# Designing a nanobody against a DUF427 domain-containing protein

The target is a DUF427 domain-containing protein from Actinomycetes.

Target sequence: MAQGHTITIEKSERHVRVVRDGQVLAETDRALVLRETGCPPRYYLPAEDVRLELLTPSDTHTVCPFKGTASYWSLPGAPDLAWAYPDPKPEVAEIKDHLCFYEADVS

Starting nanobody, numbered sequentially along the chain: QVQLQESGGGLVQAGGSLRLSCTTSGFTVSFYNMSWFRQAPGEEREFVGAISPRDGYTYYADSVKGRFTISRDNAKNTFYLQMNSLKTEDTAVYYCAAYKAPDGLFYEETYYDYWGQGTQVTVSS

A model of the two together, with the target as the first chain:
């Protein structure tokens, strides 16, 4: 089960947009797409393309043995809707300074 | 304060169907990774399937793909396992479980913070 766990990261040219309650929280054409065993594709957005001032830092932290410790951000009615790995493990170092959101629009 | 309670187990003939429910309290079901595990006598507990927070992406163990369907009802704060085309090898105690994380090792039982007490499913030939 843990054997054969794979992660790949590639640059994506797809447009990624995150909107909640009519507010654009993030938008980019420079996402990284992370593909992981048993997970949906996740689009990691450069932090500079995320409106972090609209989000509230969360006290939630979770540990992935493959990616490191995740930090989270929230909105009212959407606790922990976004995460990042500020100090990612070497194998996934590319996602440093990127955030990932639930329910992003990818086109 | 957090509670998970499975229901819907019982005796069913091979080829039959059964629907398990996991009623939760103390947290919002759509904000957690929710999974079903099962354990047959003398065996280790094994992953059956999961649903991710918010977007509802579902994952299944190979042994149940195409036969089992996971869903949730956010209004009822309830998590489901629909089991079709049941086989005798599906006989087990079924557990619902929950944890908080964006992705990762949903098939690894040590990752789960909250567990139900289990419901028996017995599939007769």
């Amino acid at each position: 089960m843990a054997q054969g766990h794979t992660i790949t990261i590639e640059k994506s040219e797809r447009h990624v947009r995150v909107v909640r309650d009519g507010q654009v929280l993030a938008e980019t054409d420079r996402a990284l797409v992370l593909r992981e065993t048993g997970c949906p594709p996740r689009y990691y957005l450069p932090a500079e393309d995320v409106r972090l001032e609209l989000l509230t830092p969360s006290d939630t932290h979770t540990v992935c043995p493959f990616k490191g410790t995740a930090s989270y951000w929230s909105l009212p009615g959407a606790p922990d809707l976004a995460w990042a790995y500020p100090d990612p493990k070497p194998e996934v170092a590319e996602i440093k300074d990127h955030l990932c959101f639930y329910e992003a629009d990818v086109s | 304060q957090v509670q998970l309670q499975e229901s819907g187990g019982g005796l069913v003939q091979a080829g039959g169907s059964l629907r398990l429910s996991c009623t939760t309290s103390g947290f919002t079901v759509s904000f957690y990774n929710m999974s079903w595990f099962r354990q047959a006598p003398g065996e280790e507990r094994e992953f059956v399937g999961a649903i991710s927070p918010r977007d509802g992406y579902t994952y299944y163990a190979d042994s149940v793909k195409g036969r089992f369907t996971i869903s949730r009802d956010n209004a009822k704060n309830t998590f489901y396992l629909q089991m079709n085309s049941l086989k005798t090898e599906d006989t087990a105690v079924y557990y619902c479980a929950a944890y908080k994380a964006p992705d990762g090792l949903f098939y690894e039982e040590t990752y789960y913070d909250y567990w139900g007490q289990g419901t028996q499913v017995t599939v007769s030939s």

All structures and binding effects described here are computed rather than measured.

## Candidate 1

Problem: What do the binder edits Arg54 to Leu, Leu105 to Asp and Tyr111 to Arg do to predicted binding?

Solution: They weaken it greatly, so the starting design remains the baseline. There, Arg54 in CDR2 rests against target Ala78 and Tyr102 and hydrogen-bonds to the Pro79 backbone. In CDR3, Leu105 touches target Pro65 and Phe66, while Tyr111 bonds to the target's Val63 backbone. The candidate cannot be placed reliably. Losing hydrogen bonds and putting charge beside nonpolar rings are both plausible costs.

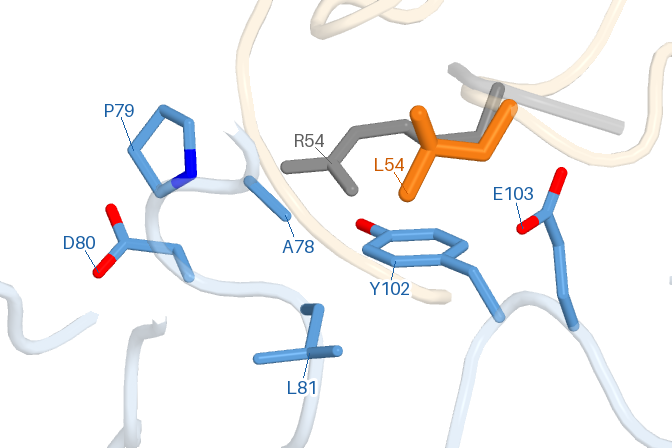
Arg54 to Leu near target Ala78, Pro79 and Tyr102, with the old side chain gray, the new one orange and target residues blue. Throughout, dashed lines are the polar contacts of just the one model drawn; some don't hold up in repeat predictions, and the text doesn't count them.

## Candidate 2

Problem: The Thr110 to Glu variant and the baseline are predicted to bind about equally. True or false?

Solution: True, and the baseline stays. Neither side chain at this CDR3 position keeps a steady contact with the target, which probably explains why the added charge matters little.

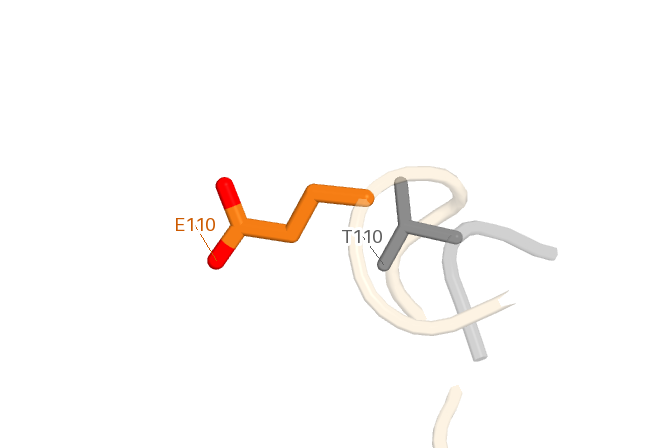
Thr110 to Glu, with no target residue close enough to draw.

## Candidate 3

Problem: Consider Pro53 to Met with Asp103 to Trp. Does the pair raise, lower or preserve predicted binding?

Solution: It lowers it sharply. In the baseline, Pro53 in CDR2 lies against target Tyr102, and Asp103 in CDR3 forms a salt bridge with target Arg42. Tryptophan is bulky and cannot replace that charge pairing. However, no dependable bound arrangement emerges, and either edit could be responsible.

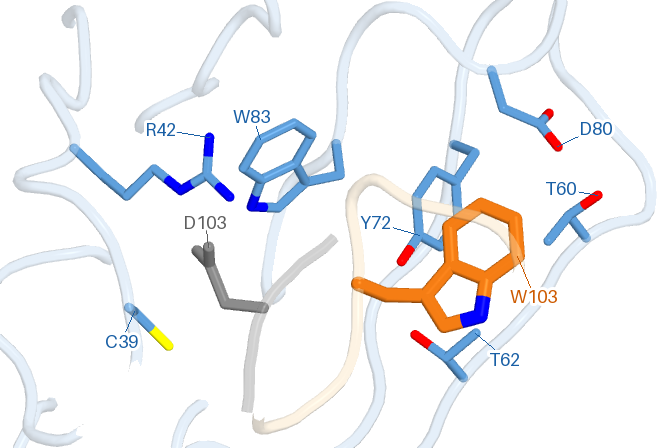
Asp103 to Trp near target Cys39, Arg42 and Trp83.

## Candidate 4

Problem: What do Phe31 to Leu, Ala101 to Ile and Leu105 to Pro do to modelled binding?

Solution: They weaken it. Position 31 in CDR1 loses contact with target Pro79, and position 101 in CDR3 moves from target Thr62 to Tyr72 and Tyr102. Pro105 keeps target Phe66 and trades Pro65 for His5, Gly38 and Cys39. Binder Phe106 gains a backbone hydrogen bond with target Gly38, but binder Asp55 loses its salt bridge to target Arg42, which may outweigh the gains.

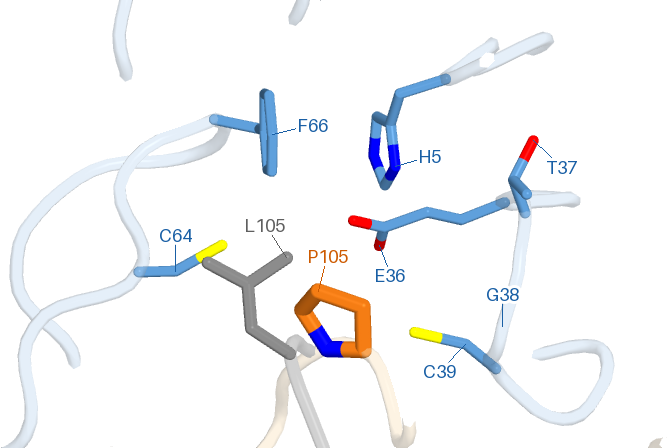
Leu105 to Pro near target His5, Gly38, Cys39 and Phe66.

## Candidate 5

Problem: A variant with Phe31 to Met, Ala101 to Leu and Leu105 to Lys matches the baseline in predicted binding. True or false?

Solution: False; it is predicted to bind far worse. The original residues touch target Pro79, Thr62 and the Pro65–Phe66 pair, respectively, and the new complex is too uncertain to read. Crowding at position 101 or charge at position 105 could contribute.

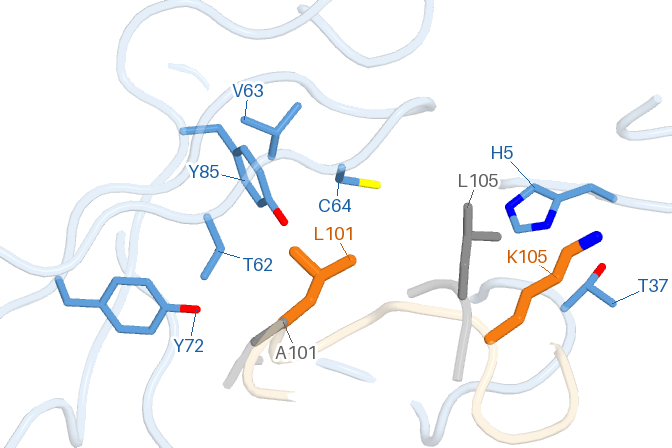
Ala101 to Leu and Leu105 to Lys near target His5, Thr62 and Tyr72.

## Candidate 6

Problem: Consider Phe31 to Asn, Leu105 to Phe and Tyr107 to Arg. Do they raise, lower or preserve computed binding?

Solution: They roughly preserve it and are not adopted. Asn31 lets go of target Pro79, and Phe105 meets target Gly38 instead of Pro65 and Phe66. Tyr107 in CDR3 touches target Met1 and hydrogen-bonds to His5, whereas Arg107 only grazes that region. The contacts do not explain why these losses cost so little.

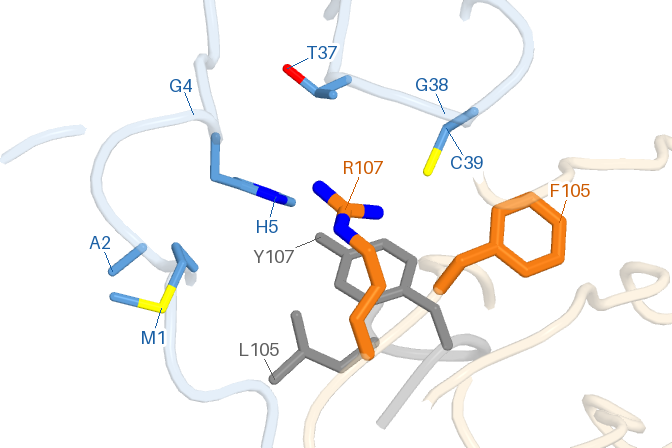
Leu105 to Phe and Tyr107 to Arg near target Met1, His5 and Gly38.

## Candidate 7

Problem: What do Asp103 to Lys, Phe106 to Met and Tyr111 to Asn do to predicted binding?

Solution: They weaken it severely, leaving no trustworthy model of the complex. Lysine puts a positive charge where Asp103 pairs with target Arg42, so repulsion is a reasonable suspect. The other edits remove aromatic residues that contact target Gly38 and Val63, and may share the blame.

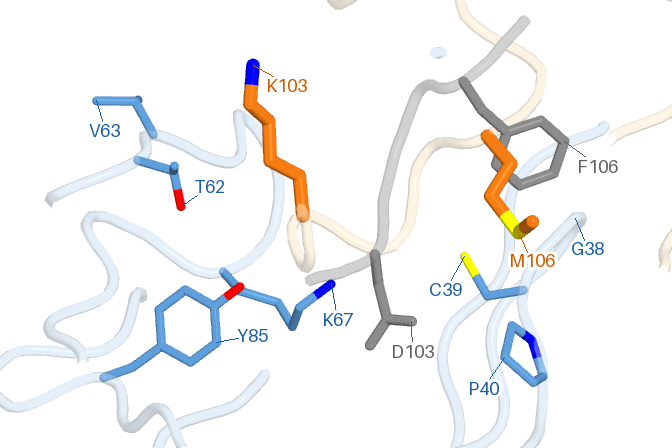
Asp103 to Lys and Phe106 to Met near target Gly38, Cys39 and Lys67.

## Candidate 8

Problem: Pro53 to Ile with Tyr107 to Ile leaves expected binding about equal to the baseline's. True or false?

Solution: False; the variant is expected to bind worse. Ile53 loses proline's contact with target Tyr102. Ile107 has no hydroxyl to offer target His5 and merely brushes Thr37. Binder Lys100 also loses its salt bridge to target Asp80. New contacts elsewhere, including binder Phe106 against target His5, apparently fail to compensate.

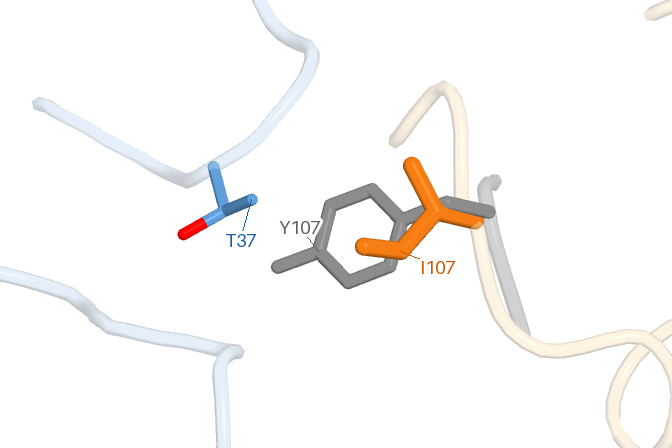
Tyr107 to Ile near target Thr37, with the old binder laid onto the new pose.

## Candidate 9

Problem: Consider Glu108 to Ile. Does it raise, lower or preserve predicted binding?

Solution: It raises it, and this candidate becomes the baseline. Neither residue at this CDR3 position touches the target steadily here, so direct contacts give no explanation. Removing a negative charge or changing the loop's preferred shape might help, but both ideas are conjecture.

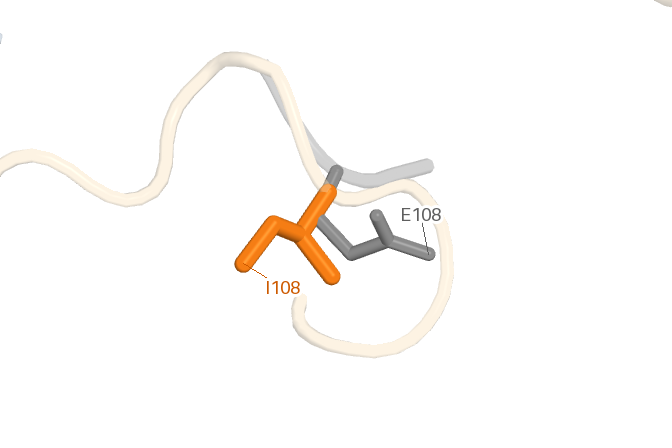
Glu108 to Ile, with no target residue near enough to show.

## Candidate 10

Problem: What do Phe31 to Leu, Leu105 to Pro and Tyr111 to Phe do to modelled binding?

Solution: They strengthen it, and all three join Ile108 in the baseline. Leu31 retains contact with target Pro79. Pro105 touches target His5 and Phe66, while Phe111 covers both Pro65 and Phe66, where the previous baseline's tyrosine reaches only Pro65. The binder also shifts, and its Arg54 exchanges a salt bridge with target Glu103 for contacts with Ala78 and Pro79.

Fuller nonpolar packing around target Phe66 may explain the gain, though no edit is isolated. Leu31 and Pro105 also appear in candidate 4, so the accompanying edits seem to matter.

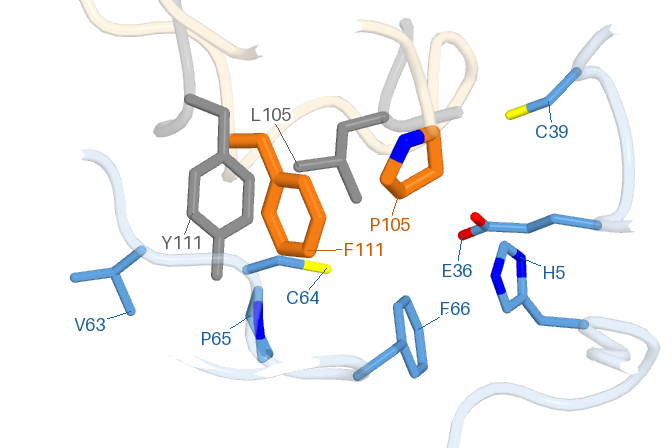
Leu105 to Pro and Tyr111 to Phe near target His5, Pro65 and Phe66.

## Candidate 11

Problem: A variant with Tyr57 to Leu and Asp103 to Glu is predicted to bind about as well as the baseline. True or false?

Solution: False; predicted binding is weaker. Leu57 in CDR2 keeps target Pro40 but loses Cys39. The longer Glu103 forms its salt bridge with target Lys67 instead of Arg42, hydrogen-bonds to Tyr44 and approaches the like-charged Glu36. Reach may therefore matter as well as charge, although the edit at position 57 clouds that inference.

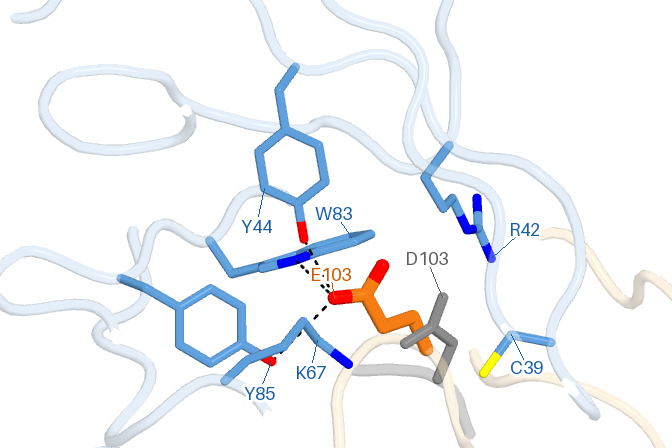
Asp103 to Glu near target Arg42, Tyr44, Lys67 and Trp83.

## Candidate 12

Problem: Consider Asn33 to Ser, Arg54 to Gly and Ala101 to Asn. Do they raise, lower or preserve computed binding?

Solution: They lower it greatly. Arg54 lies along target Ala78, Pro79 and Tyr102 and bonds to the Pro79 backbone, whereas glycine, lacking a side chain, hardly reaches the target. Asn101 settles against target Thr62 as binder Lys100 loses that contact. Position 33 in CDR1 has no steady partner either way. Losing arginine is the most visible cost, but it is not tested alone.

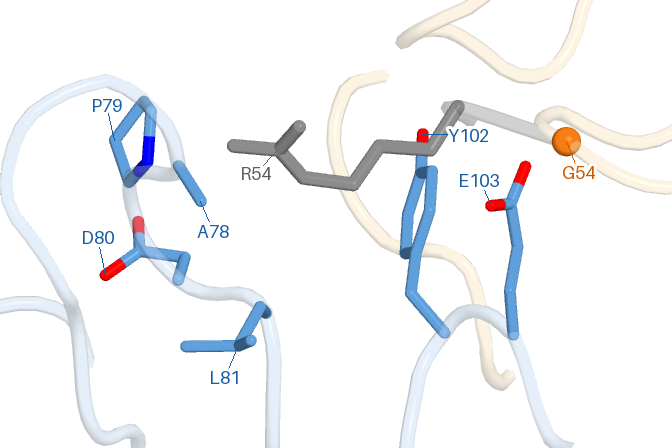
Arg54 to Gly near target Ala78, Pro79, Tyr102 and Glu103.

## Candidate 13

Problem: What do Val29 to Ile, Ser52 to Tyr and Tyr99 to Phe do to predicted binding?

Solution: They weaken it sharply. Positions 29 and 99 make no lasting target contact before or after. Ser52 in CDR2 skims target Arg42, while the larger tyrosine presses against Cys39 and Pro40. Meanwhile, binder Arg54 loses packing with target Pro79, binder Phe111 leaves target Phe66, and binder Pro102 loses its backbone hydrogen bond to target Tyr102. The added bulk may unsettle the wider fit.

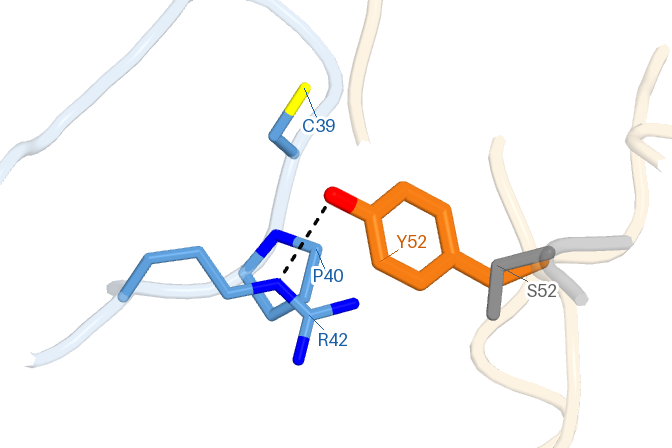
Ser52 to Tyr near target Cys39, Pro40 and Arg42.

## Candidate 14

Problem: Pro53 to Met with Pro105 to Ser leaves modelled binding about unchanged. True or false?

Solution: False; modelled binding falls. Met53 loses contact with target Tyr102, and Ser105 only brushes target Phe66, where proline sits against both His5 and Phe66. Binder Arg54 also loses packing with target Ala78 and Pro79. Prolines restrict loop motion and fit well against aromatic rings, so either replacement could be costly.

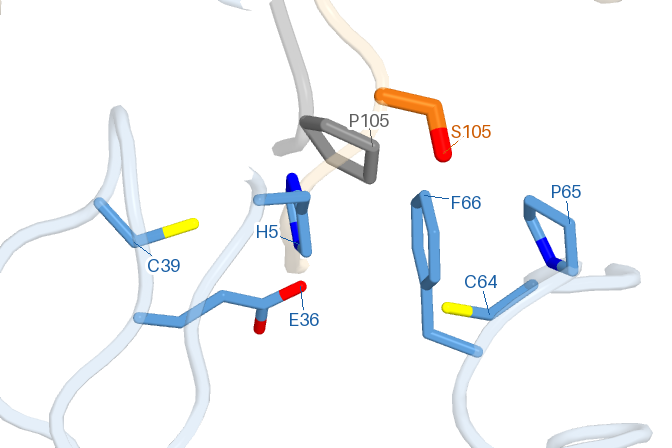
Pro105 to Ser near target His5, Pro65 and Phe66.

## Candidate 15

Problem: Consider Leu31 to Lys, Tyr59 to Thr and Asp103 to Phe. Do they raise, lower or preserve expected binding?

Solution: They lower it by a wide margin, and the binder's placement becomes uncertain. In the baseline, Leu31 touches target Pro79, Tyr59 in CDR2 covers target Gly38, and Asp103 pairs with target Arg42. Phenylalanine cannot form that salt bridge, a likely contributor among three simultaneous changes.

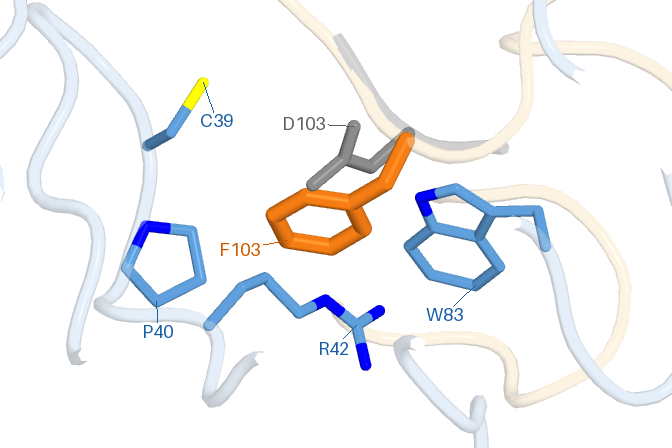
Asp103 to Phe near target Cys39, Pro40, Arg42 and Trp83.

## Candidate 16

Problem: What do Asn33 to Ile and Thr110 to Glu do to predicted binding?

Solution: They strengthen it, and both enter the baseline. Neither position holds a steady target contact before or after, so the mechanism is unclear. Thr110 to Glu alone changes little in candidate 2, which points toward Ile33, perhaps through support of the binding loops. That comparison uses an earlier baseline, however, so the attribution is tentative.

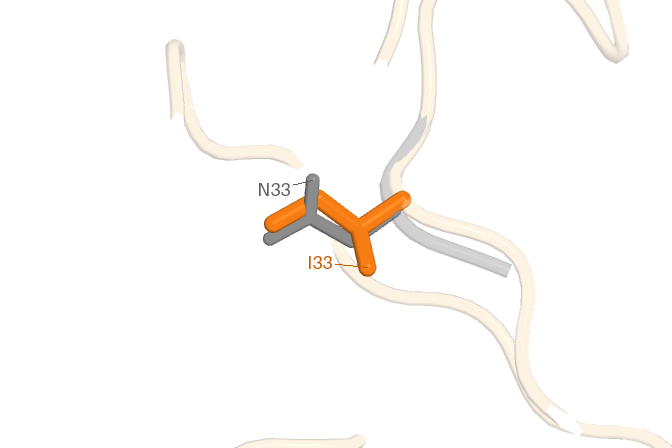
Asn33 to Ile, with no target residue within drawing range.

## Candidate 17

Problem: The Pro102 to Met variant and the baseline are predicted to bind about equally. True or false?

Solution: False; the variant is predicted to bind far worse. Both residues at this CDR3 position touch target Tyr72 and Trp83, but the backbone hydrogen bond switches from target Tyr102 to Arg42. The binder shifts, gaining some contacts but losing the salt bridge from its Asp55 to target Arg42 and the packing of its Leu31 and Pro53. Proline's compact, rigid ring probably sets a geometry on which the other loops depend.

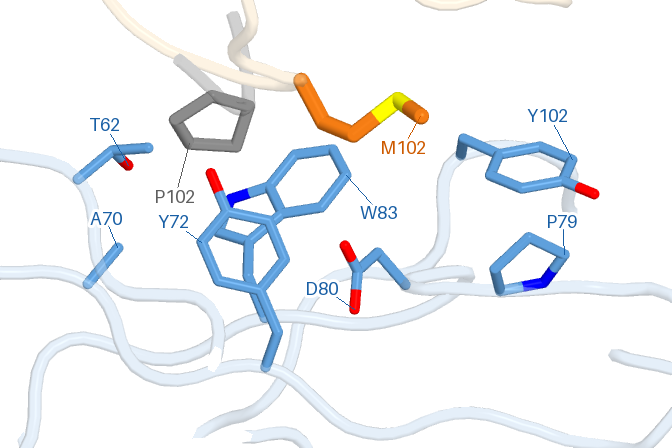
Pro102 to Met near target Tyr72, Trp83 and Tyr102.

## Candidate 18

Problem: Consider Asp103 to Leu. Does it raise, lower or preserve computed binding?

Solution: It lowers it greatly. Leucine keeps contact with target Cys39 and Arg42 and adds Pro40, but the salt bridge to Arg42 disappears. Binder Arg54 also loses packing with target Pro79. Because leucine resembles aspartate in shape, this single edit is the clearest evidence that the negative charge matters.

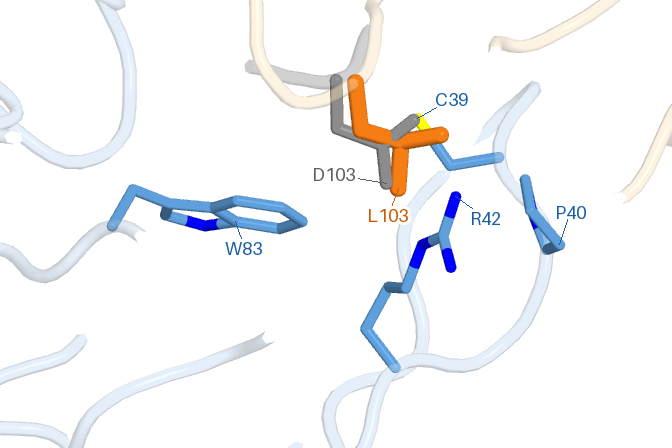
Asp103 to Leu near target Cys39, Pro40 and Arg42.

## What this target wants from a binder

Candidate 16 is the best overall and is predicted to bind far better than the start, with a confidently modelled interface. It carries Phe31 to Leu, Asn33 to Ile, Leu105 to Pro, Glu108 to Ile, Thr110 to Glu and Tyr111 to Phe.

Final sequence: QVQLQESGGGLVQAGGSLRLSCTTSGFTVSLYIMSWFRQAPGEEREFVGAISPRDGYTYYADSVKGRFTISRDNAKNTFYLQMNSLKTEDTAVYYCAAYKAPDGPFYIEEFYDYWGQGTQVTVSS

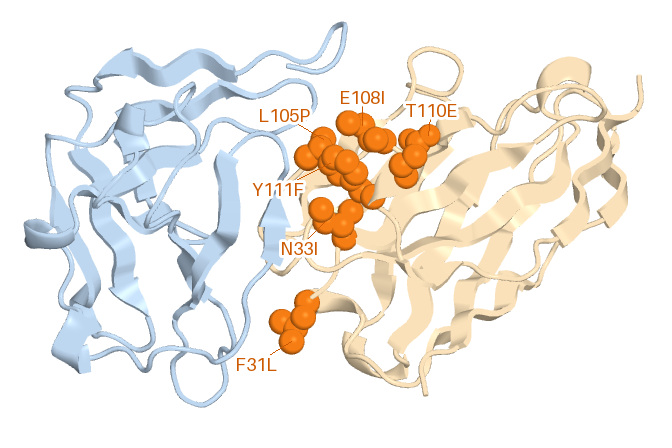
The final complex, with the target pale blue, the binder pale orange and side chains that differ from the start as orange spheres.

The predictions most clearly favor keeping two binder residues: Pro102, a rigid ring against target Tyr72 and Trp83, and Asp103, a short acid paired with target Arg42. Combined edits also support keeping Pro53 against target Tyr102 and the long, hydrogen-bonding Arg54 along target Ala78 and Pro79. The favored model retains salt bridges from binder Asp55 and Lys100 to target Arg42 and Asp80, respectively.

Around this core, the predictions favor nonpolar and aromatic side chains. Binder Pro105, Phe111 and, in the final model, Ile108 gather around target Phe66. Binder Tyr57, Tyr59 and Phe106 cover target Gly38 through Pro40. Binder Leu31 and Tyr107 meet target Pro79 and His5, although these positions seem more tolerant.

The computed results argue against replacing binder Pro102 or Asp103 and, less certainly, against charge at position 105 or extra bulk at positions 52 and 101. They favor added packing that leaves the central salt bridges and loop geometry intact.